# Side-chain swaps in an antibody Fv against a bacterial DUF4019 protein

Target, a bacterial DUF4019 domain-containing protein (possibly one domain of it): MNEHDGQVDEARAAAEAWLAWVDRGDAHEAWRRASELFRRMVSEEKWRESLERAQLPVGRAVSRTFRSGTYTTELPGAPDGEYVVLEYATTFERKRNGVETVTMQREADGEWRLSGYYIR

Starting Fv: VH: QVQLVESGGGSVQPGRSLRLSCEASGFTSRYSIMHWVRQPPGKGLEWVSSILSRYDIIAYADSVKGRFTISRDNARNSLYLQMNSLRLEDTAFYYCAKDAYRKSRRRKIYSYWGQGTLVTVSS VL: QSVLTQPPSASGTPGQRVTISCSGSSSNFEYYLLYWYQQLPGTAPKLLIYRNDNRPSGVPDRFSGSRSGTSASLAISGLRSEDEADYYCAAYNGIFTGEYVFGTGTKVTVL

Predicted complex (target, then binder):
């Protein structure tokens, strides 16, 4: 039994709600709803540019299957805290076997918010 | 204890490809950052690409995006860099590096670097 | 484009303290975790400091890192002739952008 399964489930629900903004193409709301630390590390302009660059070759997400979630208090390149790193198998319009990595961070109010998003 | 050995460097013409390999021996950690870092002769260090091995988070320097691909083979404890569409400015010593983190009360890092392999791109 | 600026050189006599600064040009520099590397002539870099102020095992405590706002520093106390090398700061923005950037480098000369 993994003592963090409940936290992974909560973070996953928040991540999928957040991914809906990305799927709609609303980069502004996706950025505004990210964690405070993410917004300080990544400007909205940098976020728009990076998201556009990542999405252009692959297109829209068509379907998404949850693969794993890992709770951790330590990530290289980030301050210590509570994080869940989620991995999705995602079919995109122009890439059948894509992967989305979504990192969620628990903030002081107890909510899980985005702190990383990668397509590969 | 851990040794990193790069291979695959050489001289090539612009537009050609090379594949660099980095074999690690000794201790392996799932919680590590693996890097390719280059250094043009007589110049400073320039980061090329990284992979955070536990989560497969991959990033590239802007100068190599779309041309270079980092990958790893955990079973062989190896890191690779596929370099396509090589340019004159890609000429450099290429280092493989691994920053391994070990869980403990006081987290400790072990940092390992290879001795580099030379890539020369000339017309 | 992120740039970490260091003085091109620094010098001292044996026993002195030498400090090398590292500053970022972007407004988010203060949130990056800083690393410091030593590169002796003809060798691969060696990690001296990680996550702003931590030393890996085997690095003498006369090497120390510090962080204040938009700048970071490496201090070498009790300077020795073997400390003559190039020193690089680096910043890692791991899960946020994945970016890793090296500073411009500082050549330390022991007089």
């Amino acid at each position: 039994m993994n003592e963090h399964d409940g936290q992974v489930d909560e973070a996953r629900a928040a991540a999928e709600a957040w991914l809906a903004w990305v799927d709609r193409g609303d980069a502004h709301e996706a950025w505004r709803r990210a964690s405070e630390l993410f917004r300080r590390m990544v400007s909205e302009e940098k976020w728009r540019e990076s998201l556009e660059r990542a999405q252009l070759p692959v297109g829209r997400a068509v379907s998404r299957t949850f693969r794993s979630g890992t709770y951790t208090t330590e990530l290289p390149g980030a301050p210590d805290g509570e994080y869940v790193v989620l991995e999705y198998a995602t079919t995109f319009e122009r890439k059948r076997n894509g992967v989305e990595t979504v990192t969620m961070q628990r903030e002081a109010d107890g909510e899980w918010r985005l702190s990383g998003y990668y397509i590969r | 204890q851990v040794q990193l050995v790069e291979s695959g460097g050489g001289s090539v013409q612009p537009g050609r490809s090379l594949r660099l390999s980095c074999e690690a021996s000794g201790f392996t950690s799932r919680y590590s950052i693996m890097h390719w870092v280059r250094q043009p002769p007589g110049k400073g260090l320039e980061w090329v690409s990284s992979i955070l091995s536990r989560y497969d988070i991959i990033a590239y320097a802007d100068s190599v995006k779309g041309r270079f691909t980092i990958s790893r083979d955990n079973a062989r404890n190896s890191l690779y860099l596929q370099m396509n569409s090589l340019r004159l400015e890609d000429t450099a010593f290429y280092y493989c590096a691994k920053d391994a983190y070990r869980k403990s009360r006081r987290r400790k890092i072990y940092s390992y670097w290879g001795q580099g392999t030379l890539v020369t791109v000339s017309s | 484009q992120s740039v970490l600026t260091q003085p091109p050189s620094a010098s001292g006599t044996p026993g002195q303290r030498v400090t090398i600064s590292c500053s970022g040009s972007s407004s988010n520099f203060e949130y990056y975790l800083l690393y410091w590397y030593q590169q002796l002539p003809g060798t691969a870099p060696k990690l001296l400091i990680y996550r702003n102020d931590n030393r890996p095992s085997g690095v003498p405590d006369r090497f120390s890192g510090s962080r204040s706002g938009t700048s970071a520093s490496l201090a070498i106390s009790g300077l020795r002739s073997e400390d003559e090398a190039d020193y690089y700061c680096a910043a890692y923005n791991g899960i946020f952008t994945g970016e890793y950037v090296f500073g411009t480098g500082t050549k330390v000369t022991v007089l």

The target site spans a helical patch around Leu37 to Met41, strands bearing Val85, Thr101, Ser115, Tyr118 and Arg120, and a loop from Thr73 to Asp80. Binder residues are labelled HC (heavy chain) or LC (light chain) and numbered sequentially along each chain; unlabelled residues are the target's.

All structures and outcomes here are predictions, with no affinity measurements behind them. Each variant is built on and compared with the baseline, the best design so far.

## 1. LC Tyr31

Arginine goes in place of LC Tyr31, which lies against Arg40 and Met41 and hydrogen-bonds to Arg40. Computed binding goes down sharply, and no reliable pose emerges. A positive charge beside Arg40 probably causes repulsion.

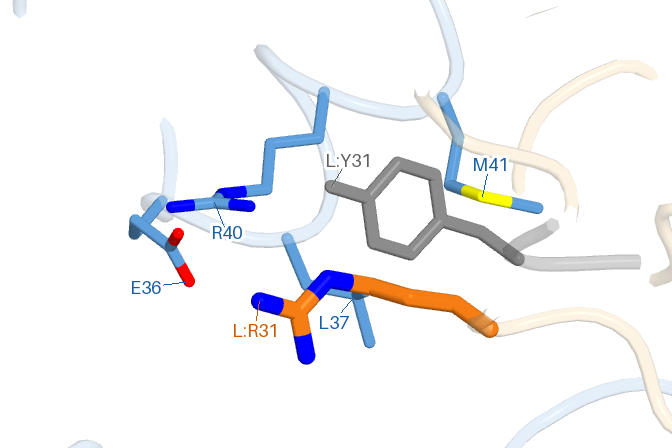
Arginine in place of LC Tyr31 near Leu37, Arg40 and Met41, with the old side chain gray, the new one orange and target residues blue. Dashes in these pictures mark polar contacts in a single prediction; only those that persist from model to model count as bonds in the text.

## 2. HC Ile33

This variant has valine in place of HC Ile33, which rests on Pro76. It ranks far higher and becomes the baseline. Valine keeps that contact, and LC Ile95 gains one with Thr103. The shorter side chain may let the target loop seat more comfortably, though the contacts hardly explain so large a gain.

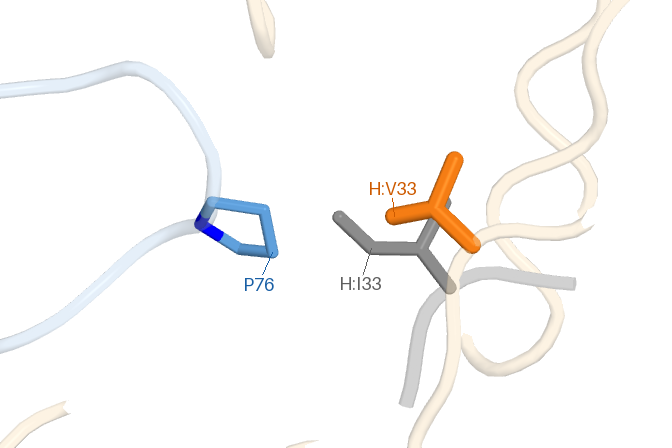
Valine in place of HC Ile33, beside Pro76.

## 3. LC Tyr32

The swap is phenylalanine in place of LC Tyr32, a neighbour of Met41. The calculation disfavors it. The ring still meets Met41, but LC Thr97 and LC Gly98 lose backbone hydrogen bonds to Tyr118 while LC Phe96 gains one. The hydroxyl may help position the adjoining binder loop.

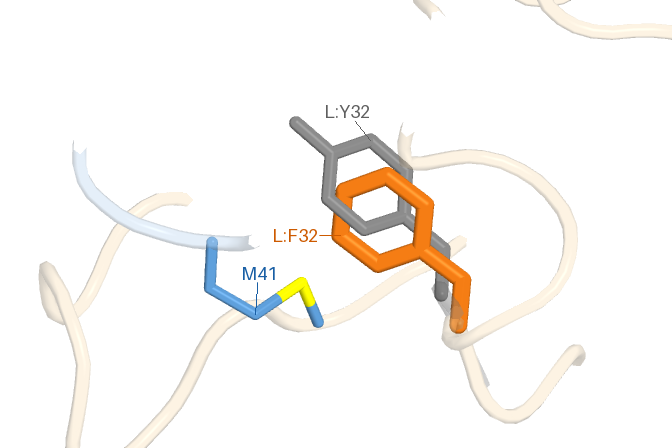
Phenylalanine in place of LC Tyr32, beside Met41.

## 4. LC Phe29

Tyrosine is tried in place of LC Phe29, which has no persistent target contact. The variant underperforms in silico. Tyrosine makes none either, and HC Arg107 loses its salt bridge to Asp80. Any effect is presumably indirect.

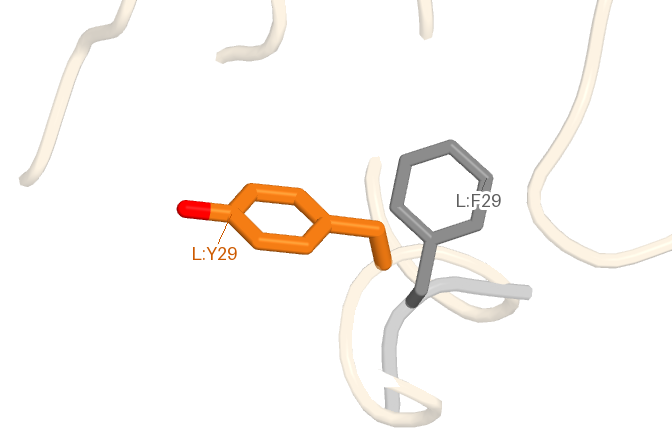
Tyrosine in place of LC Phe29, with no target residue close enough to draw.

## 5. LC Tyr92

Isoleucine goes in place of LC Tyr92, whose ring sits on Pro76. The modelled interface deteriorates badly. Isoleucine only grazes Gly77, and several contacts elsewhere disappear, including LC Gly98's bond to Tyr118. Aromatic rings pair well with proline, and a branched chain probably cannot supply that flat surface.

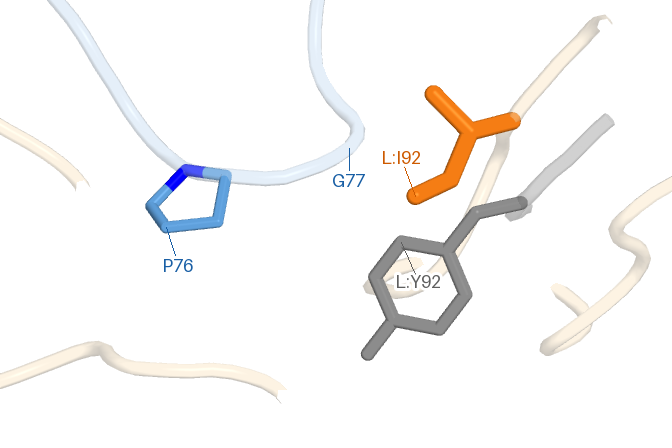
Isoleucine in place of LC Tyr92, near Pro76 and Gly77.

## 6. HC Ser29, HC Ala100 and LC Pro56

Three swaps come together: alanine in place of HC Ser29, proline in place of HC Ala100, and leucine in place of LC Pro56. None of the old residues steadily touches the target. Computed binding goes up, and all three carry forward.

The new residues also stay clear of the target, but HC Arg105 forms salt bridges with Glu74 and Asp80 as HC Arg107 releases Asp80. Proline might reshape that binder loop, although no single swap can be credited.

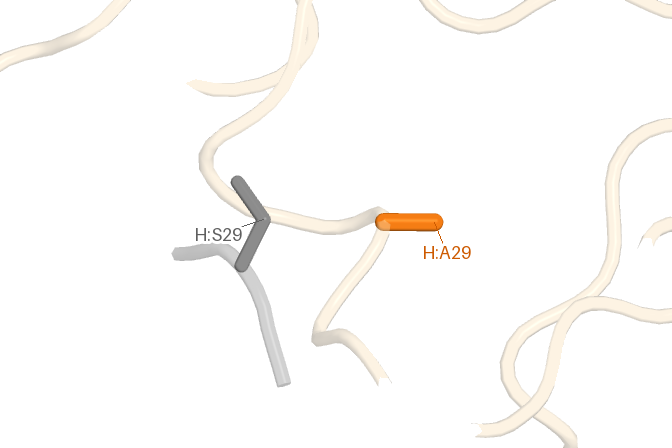
Alanine in place of HC Ser29, with the old binder laid onto the new pose and no target residue close enough to draw.

## 7. HC Tyr55, HC Lys103 and LC Glu99

This variant carries leucine in place of HC Tyr55, asparagine in place of HC Lys103, and tyrosine in place of LC Glu99. HC Tyr55 covers Val85, Glu87 and Thr101, HC Lys103 has no stable contact, and LC Glu99 pairs with Lys46. It ranks far lower, and its pose is too uncertain to read. Losing the ring, the salt bridge or both could be responsible.

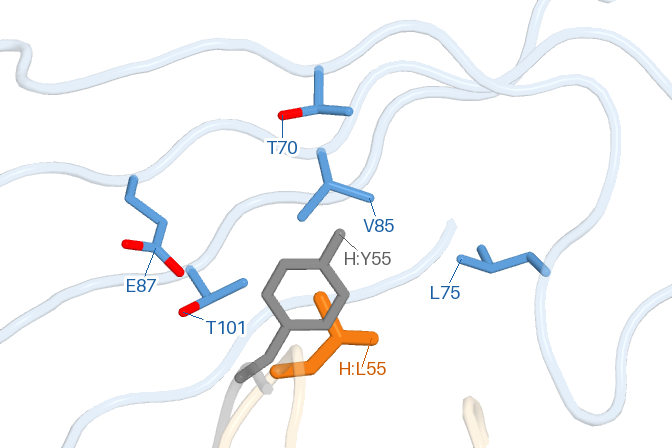
Leucine in place of HC Tyr55, near Leu75, Val85, Glu87 and Thr101.

## 8. LC Ile95

Serine goes in place of LC Ile95, which nestles among Leu75, Ala78 and Ser115 and makes backbone hydrogen bonds to Pro76 and Tyr118. The calculation strongly disfavors the swap. Serine keeps the Pro76 bond and adds another to that backbone, but loses the packing and the Tyr118 bond. A small polar group likely leaves this largely nonpolar pocket underfilled.

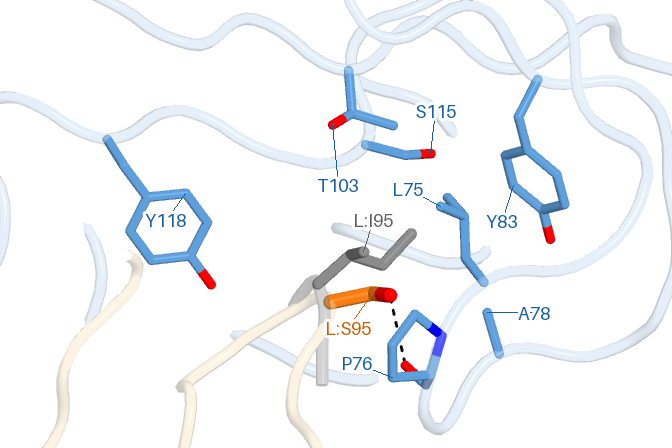
Serine in place of LC Ile95, among Leu75, Pro76, Ala78, Ser115 and Tyr118.

## 9. HC Asp56

Here the swap is glycine in place of HC Asp56, which leans on Arg120 and forms a salt bridge with it. The modelled interface improves, making this the baseline. Glycine merely brushes Thr101, Tyr118 and Arg120; HC Tyr55 now reaches Leu75, and HC Arg105 lets go of Glu74. Extra room or backbone freedom may be worth more than the lost charge pairs.

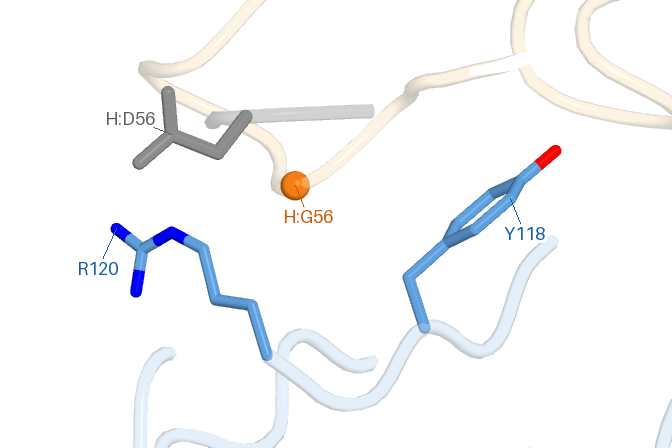
Glycine in place of HC Asp56, near Tyr118 and Arg120.

## 10. HC Arg105, LC Tyr50 and LC Gly94

The swaps are leucine in place of HC Arg105, asparagine in place of LC Tyr50, and valine in place of LC Gly94. The old residues respectively pair with Asp80, hydrogen-bond to Glu74, and make a backbone bond to Tyr118. Computed binding drops steeply.

Valine keeps its bond, but the other two positions lose contact, and HC Arg102 parts from Glu74. Stripping partners from the target's acidic loop is a plausible cause, though the swaps cannot be separated.

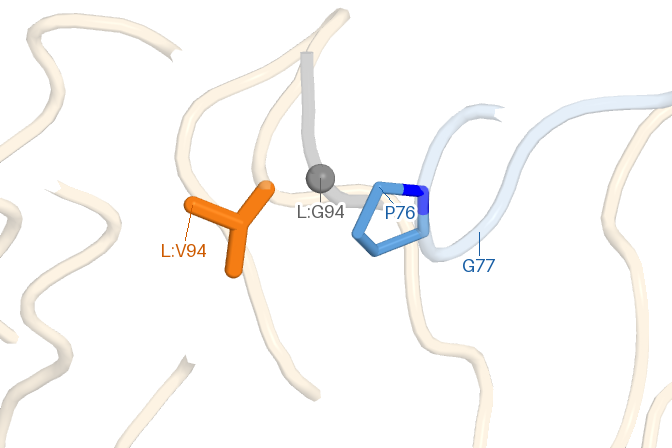
Valine in place of LC Gly94, near Pro76 and Gly77.

## 11. LC Leu33

Isoleucine is tried in place of LC Leu33, which contacts Ala78 and Pro79. It ranks lower. Both contacts persist, but LC Tyr31 slips off Met41 and LC Phe96 off Gly77, while other contacts form. Branching nearer the backbone may disturb the local fit.

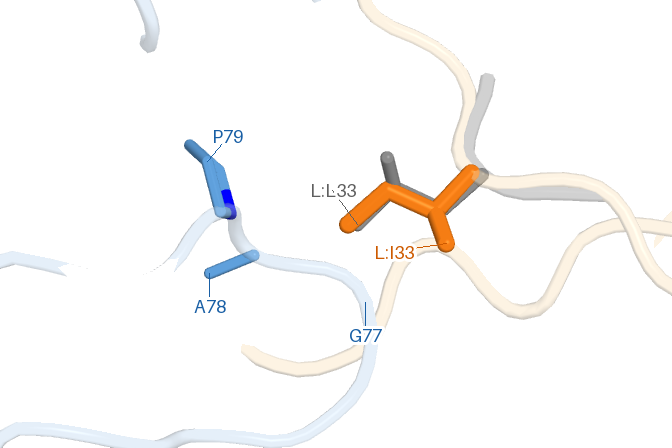
Isoleucine in place of LC Leu33, beside Gly77, Ala78 and Pro79.

## 12. HC Leu52, LC Tyr92 and LC Gly98

This variant has aspartate in place of both HC Leu52 and LC Tyr92, and asparagine in place of LC Gly98. HC Leu52 skims Pro76, LC Tyr92 rests on it, and LC Gly98 bonds to Tyr118 through the backbone. It underperforms in silico by a wide margin.

HC Asp52 still skims Pro76, LC Asp92 shifts to hydrogen-bond with Gly77's backbone, and LC Asn98 loses the Tyr118 bond. The result fits variant 5's suggestion that Pro76 prefers a ring, without isolating that cause.

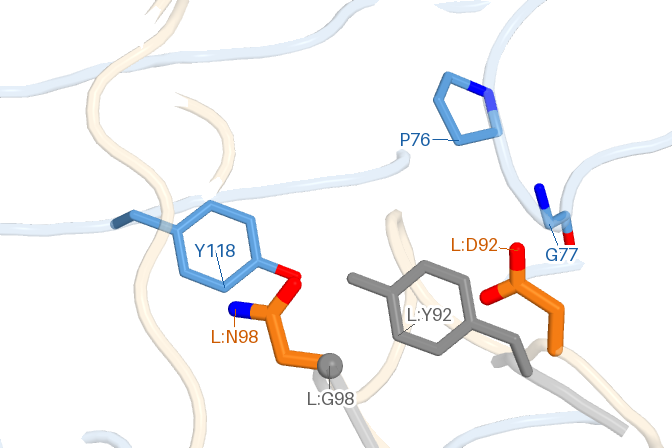
Aspartate in place of LC Tyr92 and asparagine in place of LC Gly98, near Pro76, Gly77 and Tyr118.

## 13. HC Tyr101

Aspartate goes in place of HC Tyr101, which lies across Leu75 and Pro76. Computed binding goes down. Aspartate finds no lasting contact, and HC Arg102 takes over Asp80 from HC Arg105. The swap probably costs nonpolar cover while bringing negative charge toward an acidic loop.

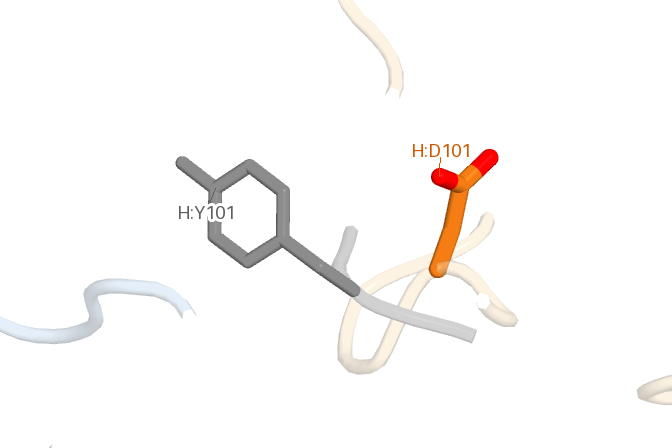
Aspartate in place of HC Tyr101, with the old binder laid onto the new pose and no target residue close enough to draw.

## 14. LC Leu33

The swap is arginine in place of LC Leu33, the partner of Ala78 and Pro79. The modelled interface deteriorates. Arginine keeps Pro79, loses Ala78 and makes no salt bridge to nearby Asp80. Together with variant 11, this suggests that leucine's shape matters as well as its nonpolar character.

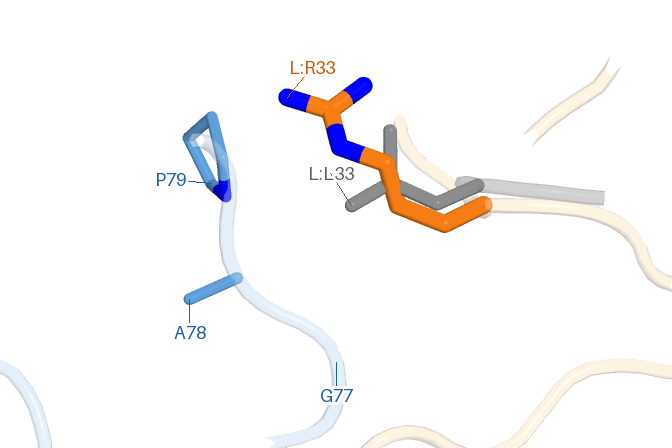
Arginine in place of LC Leu33, beside Gly77, Ala78 and Pro79.

## 15. HC Lys103, HC Tyr110 and LC Tyr31

This variant combines phenylalanine in place of HC Lys103, glutamate in place of HC Tyr110, and aspartate in place of LC Tyr31. HC Lys103 grazes Thr72, HC Tyr110 has no steady contact, and LC Tyr31 touches Leu37, Arg40 and Met41, hydrogen-bonding to Arg40. It ranks about level, so the baseline stays.

Neither new HC residue engages the target. LC Asp31 keeps Leu37 and Met41 and forms a salt bridge with Arg40. That fits the charge explanation for variant 1, although the other swaps could mask a gain or loss.

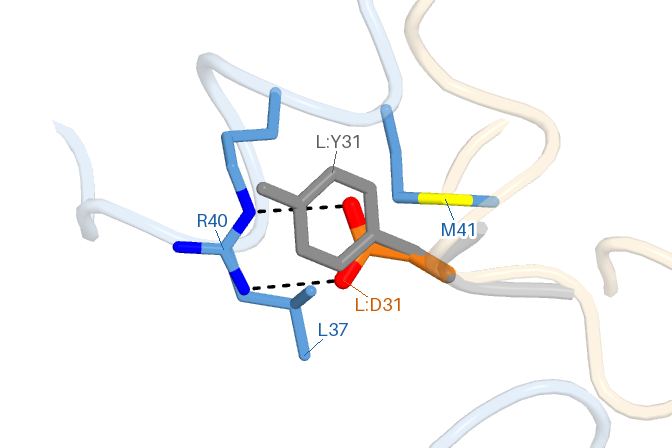
Aspartate in place of LC Tyr31, beside Leu37, Arg40 and Met41.

## The resulting design

Variant 9 is the best overall, ranking far above the start with a confidently predicted interface. It carries HC Val33, HC Ala29, HC Pro100, HC Gly56 and LC Leu56.

Final sequence: VH: QVQLVESGGGSVQPGRSLRLSCEASGFTARYSVMHWVRQPPGKGLEWVSSILSRYGIIAYADSVKGRFTISRDNARNSLYLQMNSLRLEDTAFYYCAKDPYRKSRRRKIYSYWGQGTLVTVSS VL: QSVLTQPPSASGTPGQRVTISCSGSSSNFEYYLLYWYQQLPGTAPKLLIYRNDNRLSGVPDRFSGSRSGTSASLAISGLRSEDEADYYCAAYNGIFTGEYVFGTGTKVTVL

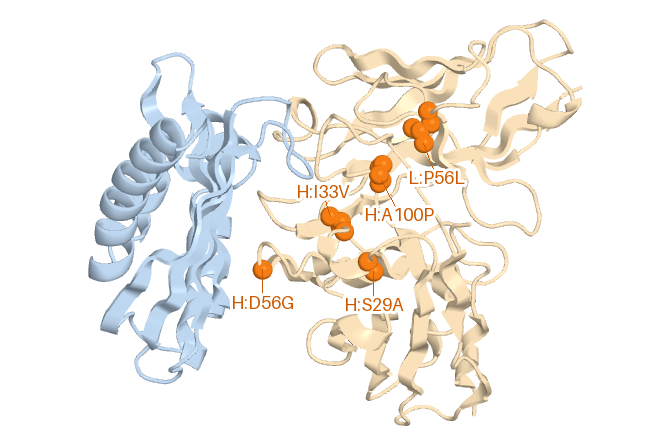
The final complex, with the target pale blue, the binder pale orange and side chains that differ from the start as orange spheres.

## What the predictions favor

The target's Leu75 to Pro79 stretch favors closely fitted nonpolar partners: the rings of LC Tyr92 and HC Tyr101, valine at HC 33, isoleucine at LC 95 and leucine at LC 33. Beside it, HC Tyr55 covers Val85, and glycine is preferred to aspartate at HC 56.

On the helical patch, the best model uses LC Phe96 and LC Tyr32 against Met41, with tyrosine or possibly aspartate at LC 31 facing Arg40. LC Gly94, LC Ile95 and LC Gly98 hold Tyr118 through backbone hydrogen bonds. HC Arg102, HC Arg105 and LC Arg51 meet the acidic Glu74 and Asp80, and LC Glu99 meets Lys46, though these pairs are not tested singly.

The calculations argue against positive charge beside Arg40, a small polar residue at LC 95, and removing the rings around Pro76. Even conservative swaps at LC 29, 32 and 33 are disfavored.